Biochemist: The target is SufE, an Fe-S metabolism protein from Pseudomonadota: MTEMDNQEEIIETFDLFDDWLQKYQYIIDLGKELPELDKKYKVDKNLLAGCQSQVWLIHEYKDGLLHFYANSDAAIVSGLIALVMTIYSGQTPQYIVETEPDFIELIGLSSHLSQTRSNGLNAMIEKIQSIAQVHLD

The starting design is a 74-residue minibinder: SPKRERLKELVKEFKNASDDEAREIAIEIVEIIVEIKEENGEGKEIAKRIMEEIKELKIDEIKDIVKALVKEVR

A model of the two together, with the target as the first chain:
């Protein structure tokens, strides 16, 4: 029996919160738990384009799965990274390219993040999906 | 209401504030939003945590939080 996937679980978790005070605190808390990237990877070639805050992203393809590792210098962005990693890291390239980021709308991020934050979040997911596409080509 | 009128004034001050001033005004905005929403105390603990986070957040992050919270009250 297929268990609920990680994106569905995120959506259900955010439905338990009553307001954006609770949702923002949860996002910040998730970011505090994000594993720190080794300093050697915090270099310009690993910076994501389109992010106002600095976001470094690296990946590893092993045994048919893509693993992503990322950090940011901003607390909210780190929490958003944690959500994205939960959905997309450790998955097959096919799963990654086929999985739309429905959570952005469904948990209310599209209407409560600034345009700059929304653009950065979308840029991160697009980069992850483009990396996965390379492994399918 | 008097709280909503004060919130309107604080939002105007926030938009015109220097980055140094904006942090303190954001804390006041969060306080008044909690007072508007409820009196049961449940939101006050989360608000205390957010106000502590605001002390360390980047200004653009504070602006995003304030906008989201103000939108929700309106």
């Amino acid at each position: 029996m297929t268990e609920m996937d990680n994106q569905e679980e995120i959506i259900e978790t955010f439905d338990l919160f009553d307001d954006w005070l609770q949702k923002y605190q949860y996002i910040i808390d998730l970011g505090k738990e994000l594993p720190e990237l080794d300093k050697k990877y915090k270099v310009d070639k690993n910076l994501l384009a389109g992010c106002q805050s600095q976001v470094w992203l690296i990946h590893e393809y092993k045994d048919g799965l893509l693993h992503f590792y990322a950090n940011s210098d901003a607390a909210i962005v780190s929490g958003l990274i944690a959500l994205v990693m939960t959905i997309y890291s450790g998955q097959t390239p096919q799963y990654i390219v086929e999985t739309e980021p429905d959570f952005i709308e469904l948990i209310g991020l599209s209407s409560h993040l600034s345009q700059t934050r929304s653009n950065g979040l979308n840029a991160m997911i697009e980069k992850i999906q483009s990396i996965a596409q390379v492994h399918l080509d | 209401s008097p709280k909503r009128e004060r919130l309107k004034e604080l939002v105007k001050e926030f938009k015109n504030a220097s980055d140094d001033e904006a942090r303190e005004i954001a804390i006041e905005i969060v306080e008044i939003i909690v007072e508007i929403k409820e009196e049961n105390g449940e939101g006050k603990e989360i608000a205390k945590r957010i106000m502590e986070e605001i002390k360390e957040l980047k200004i653009d992050e504070i602006k995003d939080i304030v906008k989201a919270l103000v939108k929700e009250v309106r």

How does it sit?

Structural biologist: Its third and fourth helices cover the target's Trp20, Leu21, Tyr24, Ile28 and Ile76, with salt bridges around that patch. All structures and outcomes here are computed predictions, so real binding may differ.

Biochemist: The first trial is D64V/E72V. Binder Asp64 pairs with target Arg117, and binder Glu72 hydrogen-bonds to the target's Trp20 backbone. Is this likely to hurt?

Structural biologist: Yes, the predicted interaction suffers badly, and no reliable pose emerges. Valine side chains can make neither polar contact, though either loss could be responsible. The starting design remains the parent, the best so far.

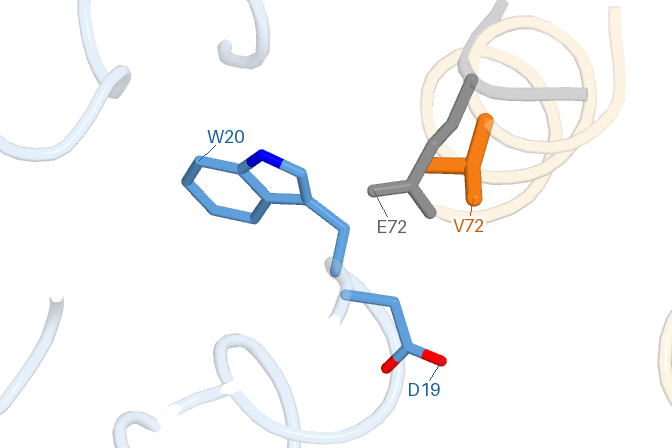
E72V overlaid on the parent's pose by target Asp19 and Trp20, with the old side chain gray, the new orange and target residues blue. The close-ups each come from a single predicted structure, whose polar contacts are dashed; the text counts only contacts that most of the models share.

Biochemist: Binder Lys71 hydrogen-bonds to the target's Ser111 backbone. What happens with K71M?

Structural biologist: Predicted binding improves, making this the parent. Methionine only grazes target Ser111 and His112, so the contacts don't explain the gain.

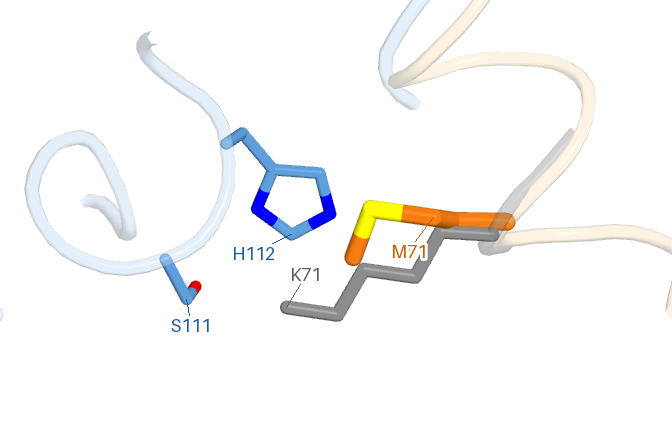
K71M beside target Ser111 and His112.

Biochemist: Binder Glu42 has no steady contact, and Leu57, in a binder loop, brushes target Ile28 and Ala75. Is E42R/L57M predicted to bind more strongly?

Structural biologist: Yes, it appears to, and both edits are kept. Binder Met57 settles against target Ile28, binder Arg42 stays free, and binder Glu61 gains a hydrogen bond to the target's Val77 backbone. Better packing may contribute, but neither edit is isolated.

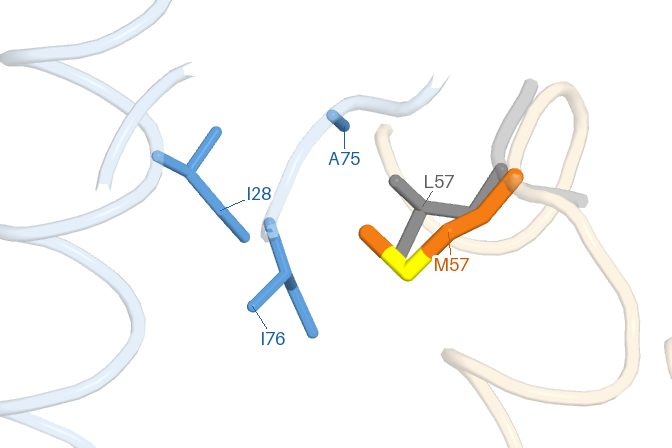
L57M with target Ile28, Ala75 and Ile76.

Biochemist: Binder Arg49 pairs with target Asp29, while binder Glu61 hydrogen-bonds to the target backbone from Ala75 to Val77. Up, down or flat after R49Q/E61A?

Structural biologist: Far down in the prediction, with no dependable placement. Glutamine lacks the charge and alanine the hydrogen-bonding group, and either could matter.

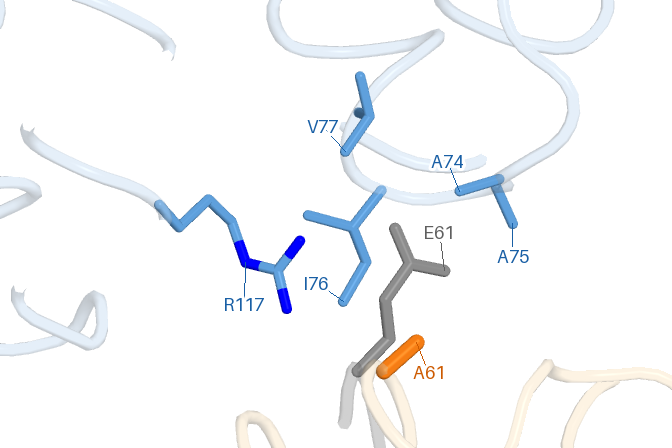
E61A on the parent's pose, near target Ala74 to Val77 and Arg117.

Biochemist: Binder Ala68 touches target Trp20, Tyr24 and His112; binder Leu69 touches target Trp20 and Leu21. Would you expect A68S/L69I to destabilise the complex?

Structural biologist: No, it is predicted to be stabilised, and both edits carry forward. Serine keeps the packing and hydrogen-bonds to target Tyr24 and His112, while isoleucine retains only Leu21. A small hydroxyl plausibly suits those polar rings, though the credit can't be divided.

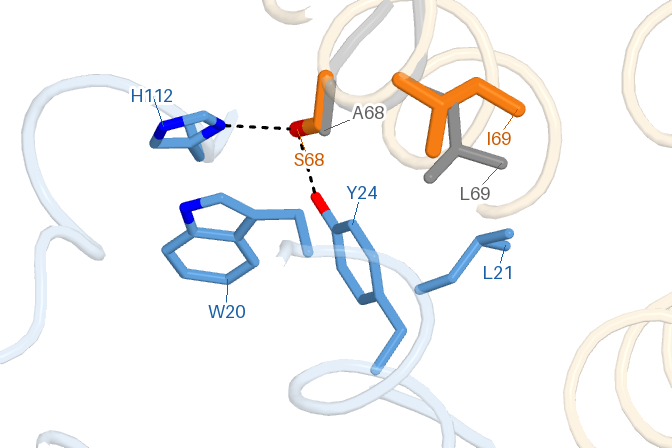
A68S/L69I among target Trp20, Leu21, Tyr24 and His112.

Biochemist: Binder Glu45 has no lasting contact, and binder Ile50 rests on target Leu21, Tyr24 and Gln25. Is E45R/I50V likely to hurt?

Structural biologist: No, the predicted interaction stays about the same, and the parent stands. Arginine finds no partner, and the shorter valine loses target Tyr24, a contact that seems dispensable.

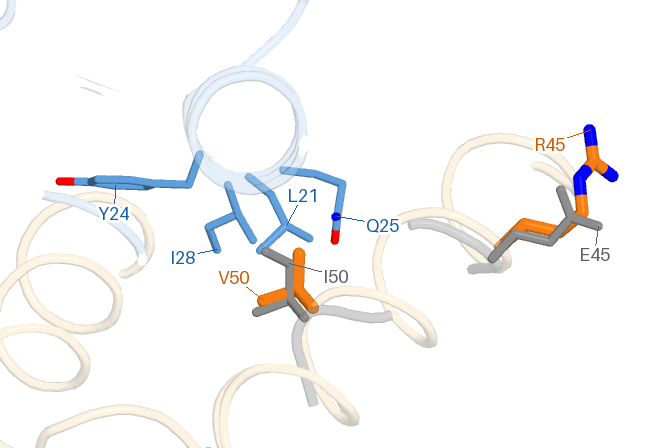
E45R/I50V with target Leu21, Tyr24, Gln25 and Ile28.

Biochemist: Binder Glu53 pairs with target Lys32, and binder Met57 lies against target Ile28 and Ile76. What happens with E53K/M57R?

Structural biologist: Predicted binding gets much weaker, with no trustworthy pose. The new lysine may repel target Lys32, and arginine may bring charge onto a greasy patch.

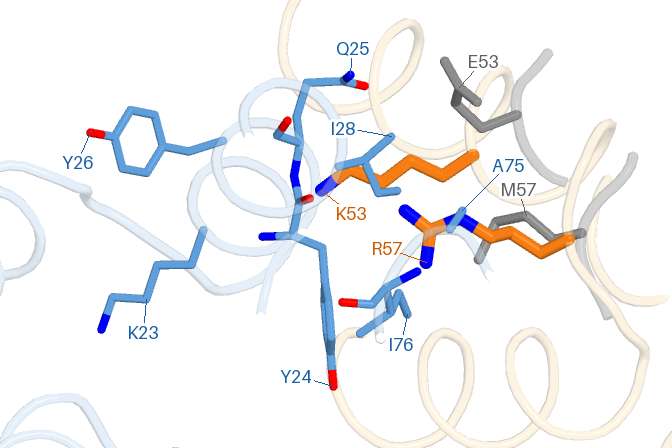
E53K/M57R on the parent's pose, near target Tyr24, Ile28 and Ile76.

Biochemist: Binder Asp60 pairs with target Arg117, and binder Glu61 holds the target backbone. Is D60P/E61V predicted to bind more strongly?

Structural biologist: No, it is predicted to bind far more weakly, and its placement is uncertain. Both carboxylates disappear, probably taking their polar contacts along.

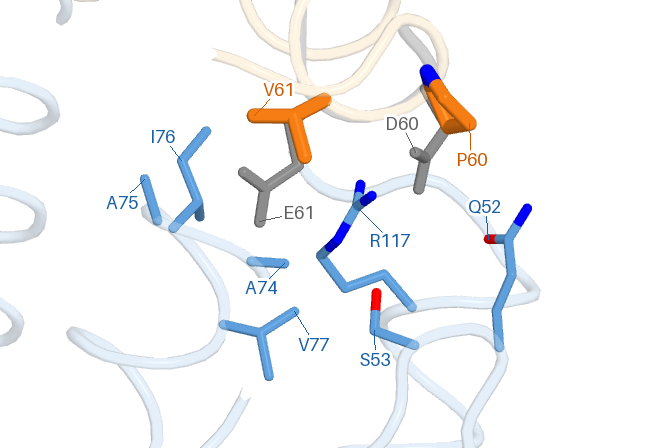
D60P/E61V on the parent's pose, near target Ala74 to Val77 and Arg117.

Biochemist: Binder Glu39 and Glu72 lie near the like-charged target Asp19, with Glu72 bonded to target Trp20; binder Ile50 meets target Leu21, Tyr24 and Gln25. Up, down or flat after E39N/I50Y/E72I?

Structural biologist: Sharply down, as computed, without a convincing pose. Tyrosine may crowd the interface, and isoleucine cannot keep the glutamate's hydrogen bond.

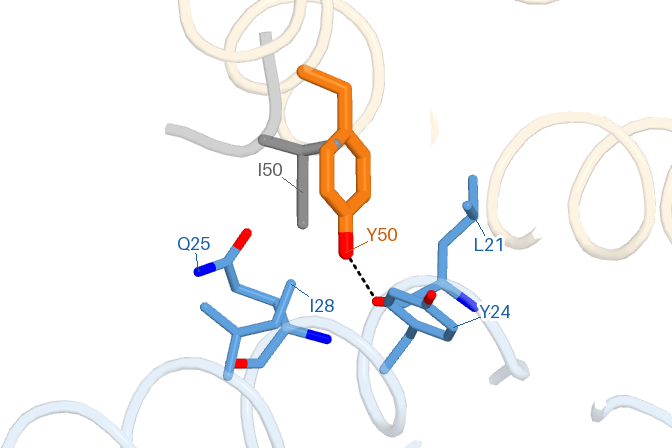
I50Y with target Leu21, Tyr24, Gln25 and Ile28.

Biochemist: Binder Glu39 neighbours target Asp19, binder Glu53 contacts target Ile28 and Lys32, and binder Met71 skims target Ser111 and His112. Would E39S/E53Y/M71E destabilise the complex?

Structural biologist: No, the modelled complex is stabilised, and this becomes the parent. Binder Tyr53 lies against target Ile28 and Lys32 and hydrogen-bonds to Asp29; the other new residues make no steady contact. Binder Asp64 also gains target Leu113 and Ser114. Aromatic packing and reduced repulsion may both help.

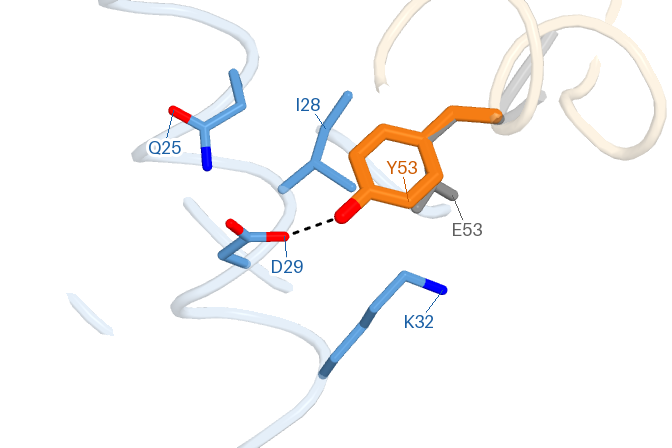
E53Y with target Gln25, Ile28, Asp29 and Lys32.

Biochemist: Binder Lys37 forms a salt bridge with target Asp19. Is K37L likely to hurt?

Structural biologist: Yes, it is predicted to. Leucine scarcely reaches target Asp19, and binder Asp64 loses target Leu113 and Ser114. This lone edit suggests the charge pair matters.

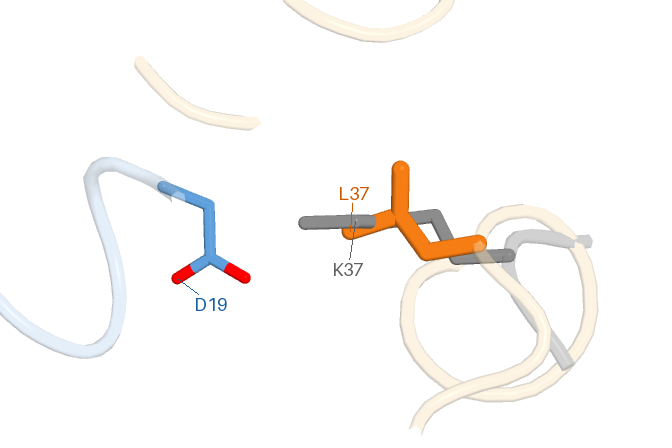
K37L beside target Asp19.

Biochemist: Binder Tyr53 contacts target Ile28, Asp29 and Lys32; binder Glu61 now pairs with target Arg117 besides holding the backbone. What happens with Y53A/E61N?

Structural biologist: Expected binding falls steeply, leaving no credible pose. Alanine gives up the ring, and asparagine, shorter and neutral, probably replaces glutamate poorly.

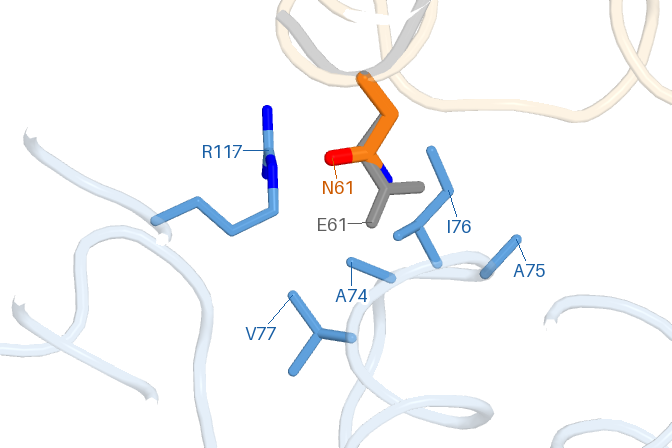
E61N on the parent's pose, near target Ala74 to Val77 and Arg117.

Biochemist: Binder Lys67 just brushes target Ser111. Is K67V predicted to bind more strongly?

Structural biologist: No, the prediction is comparable, so the parent stays. Valine makes no steady contact, and there was apparently little to lose.

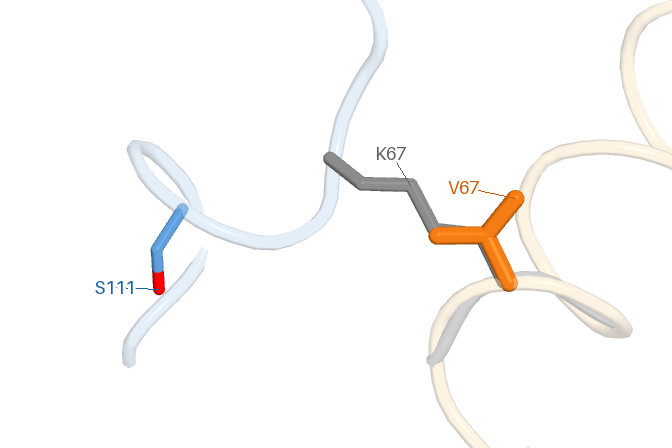
K67V beside target Ser111.

Biochemist: Binder Arg42 and Lys67 lightly touch target Gln22 and Ser111, respectively. Up, down or flat after R42N/K67D?

Structural biologist: Flat, by prediction, and neither is kept. Asparagine still grazes target Gln22 and aspartate has no partner, suggesting both positions are peripheral.

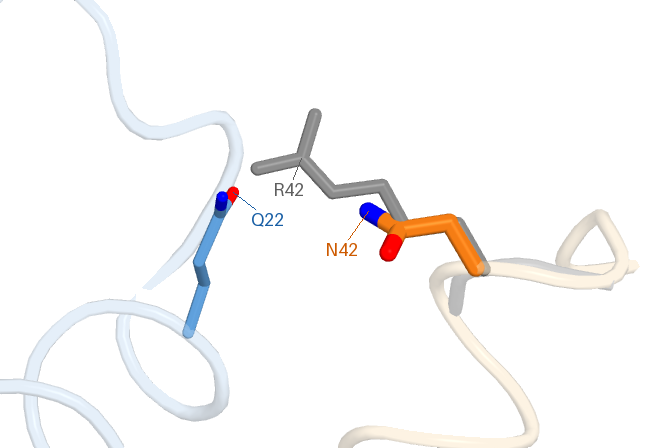
R42N beside target Gln22.

Biochemist: Binder Met57, Glu61 and Ile65 all touch target Ile76, with Ile65 also against target Tyr24. Would M57F/E61T/I65T destabilise the complex?

Structural biologist: Yes, severely in the prediction, with no reliable pose. The threonines probably sacrifice backbone hydrogen bonds and hydrophobic packing, and phenylalanine may fit poorly.

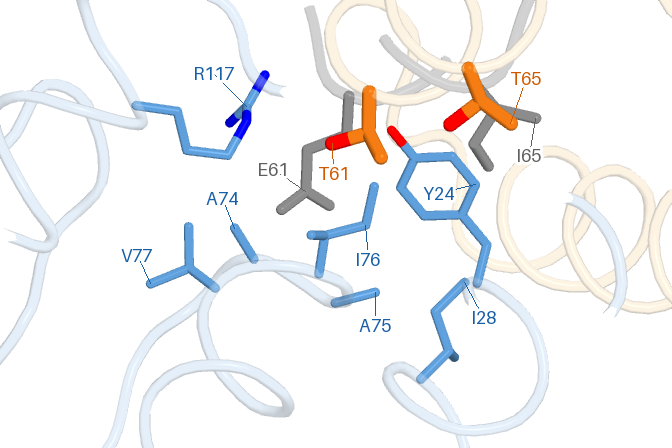
E61T/I65T on the parent's pose, near target Tyr24, Ile76 and Arg117.

Biochemist: Binder Lys58 lies against target Asp73 and Ala74, pairing with the aspartate. What happens with K58H?

Structural biologist: Predicted binding is roughly unchanged, and the parent stays. Histidine keeps the packing and hydrogen-bonds to the target's Asp73 backbone, perhaps offsetting the lost salt bridge.

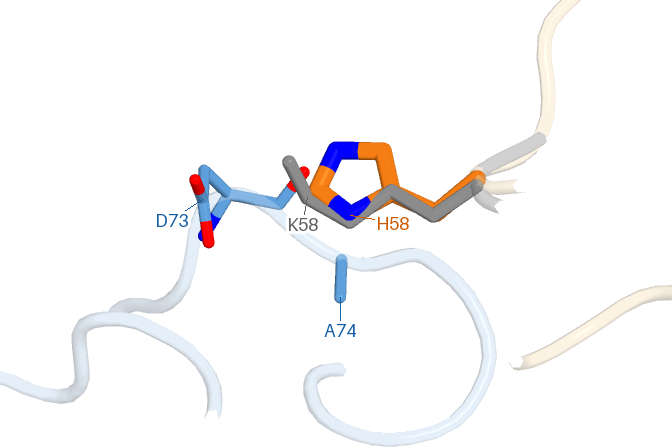
K58H with target Asp73 and Ala74.

Biochemist: Binder Lys37 pairs with target Asp19, and binder Glu61 holds target Ala75 to Val77 and Arg117. Is K37L/E61M predicted to bind more strongly?

Structural biologist: No, predicted binding is far weaker, and the pose is uncertain. K37L alone costs less, which implicates E61M: methionine has the length but lacks the carboxylate.

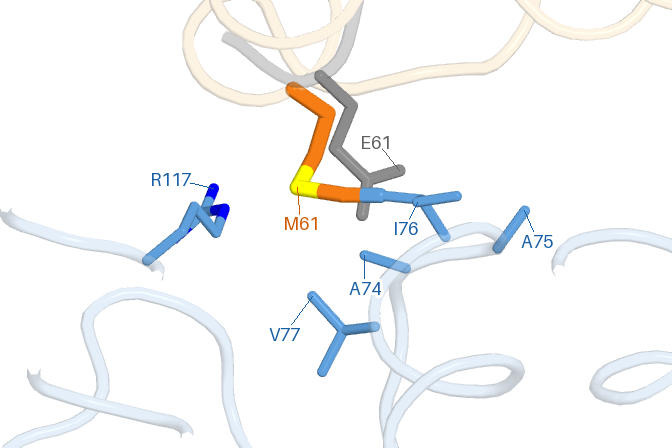
E61M with target Ala74 to Val77 and Arg117.

Biochemist: With binder Lys37 paired to target Asp19 and binder Arg42 skimming target Gln22, is it up, down or flat after K37D/R42I?

Structural biologist: Far down, as modelled. The new aspartate faces target Asp19, isoleucine makes no steady contact, and binder Asp64 loses target Leu113 and Ser114. Repulsion could explain why this fares worse than K37L, though R42I may contribute.

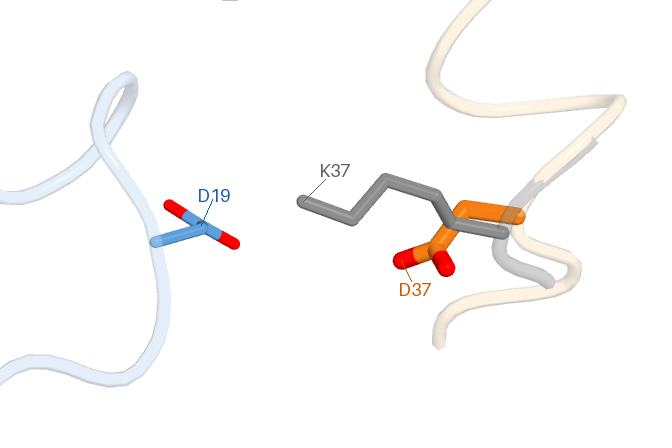
K37D beside target Asp19.

Biochemist: Which design is best overall?

Structural biologist: The one carrying E39S/E42R/E53Y/L57M/A68S/L69I/K71E, predicted to bind far better than the start, with a confidently modelled interface: SPKRERLKELVKEFKNASDDEAREIAIEIVEIIVEIKESNGRGKEIAKRIMEYIKEMKIDEIKDIVKSIVEEVR

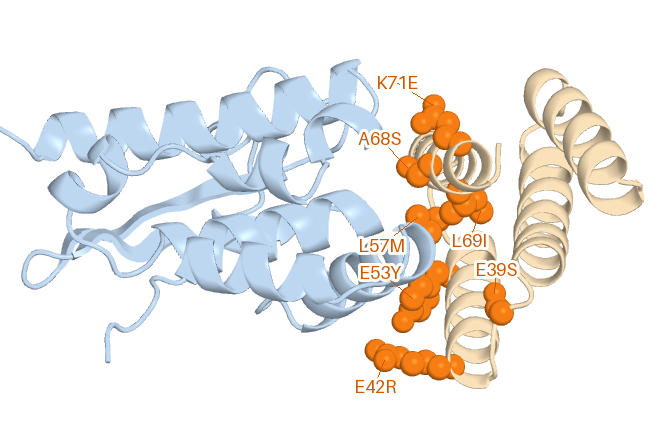
The final complex, with the target pale blue, the binder pale orange and side chains that differ from the start as orange spheres.

Biochemist: What does this target want from a binder?

Structural biologist: The predictions favor a hydrophobic centre, with binder Ile46, Ile50, Met57, Ile65 and Ile69 covering target Leu21, Tyr24, Ile28 and Ile76. They also favor binder Tyr53 and Ser68, which combine packing with hydrogen bonds, although each arrives alongside other edits.

Around that centre, the best-supported choices are binder Glu61, against the target backbone at Ala75 to Val77, and a positive binder Lys37 opposite target Asp19. With less direct evidence, the predictions favor keeping binder Arg49 by target Asp29, binder Asp60 and Asp64 by target Arg117, and binder Glu72 by target Trp20.

Binder positions 45, 58 and 67 look tolerant. The edits to avoid are those that remove the binder's Glu61 or the positive charge at 37, and possibly those that put positive charges at 53 and 57 or a bulky ring at 50.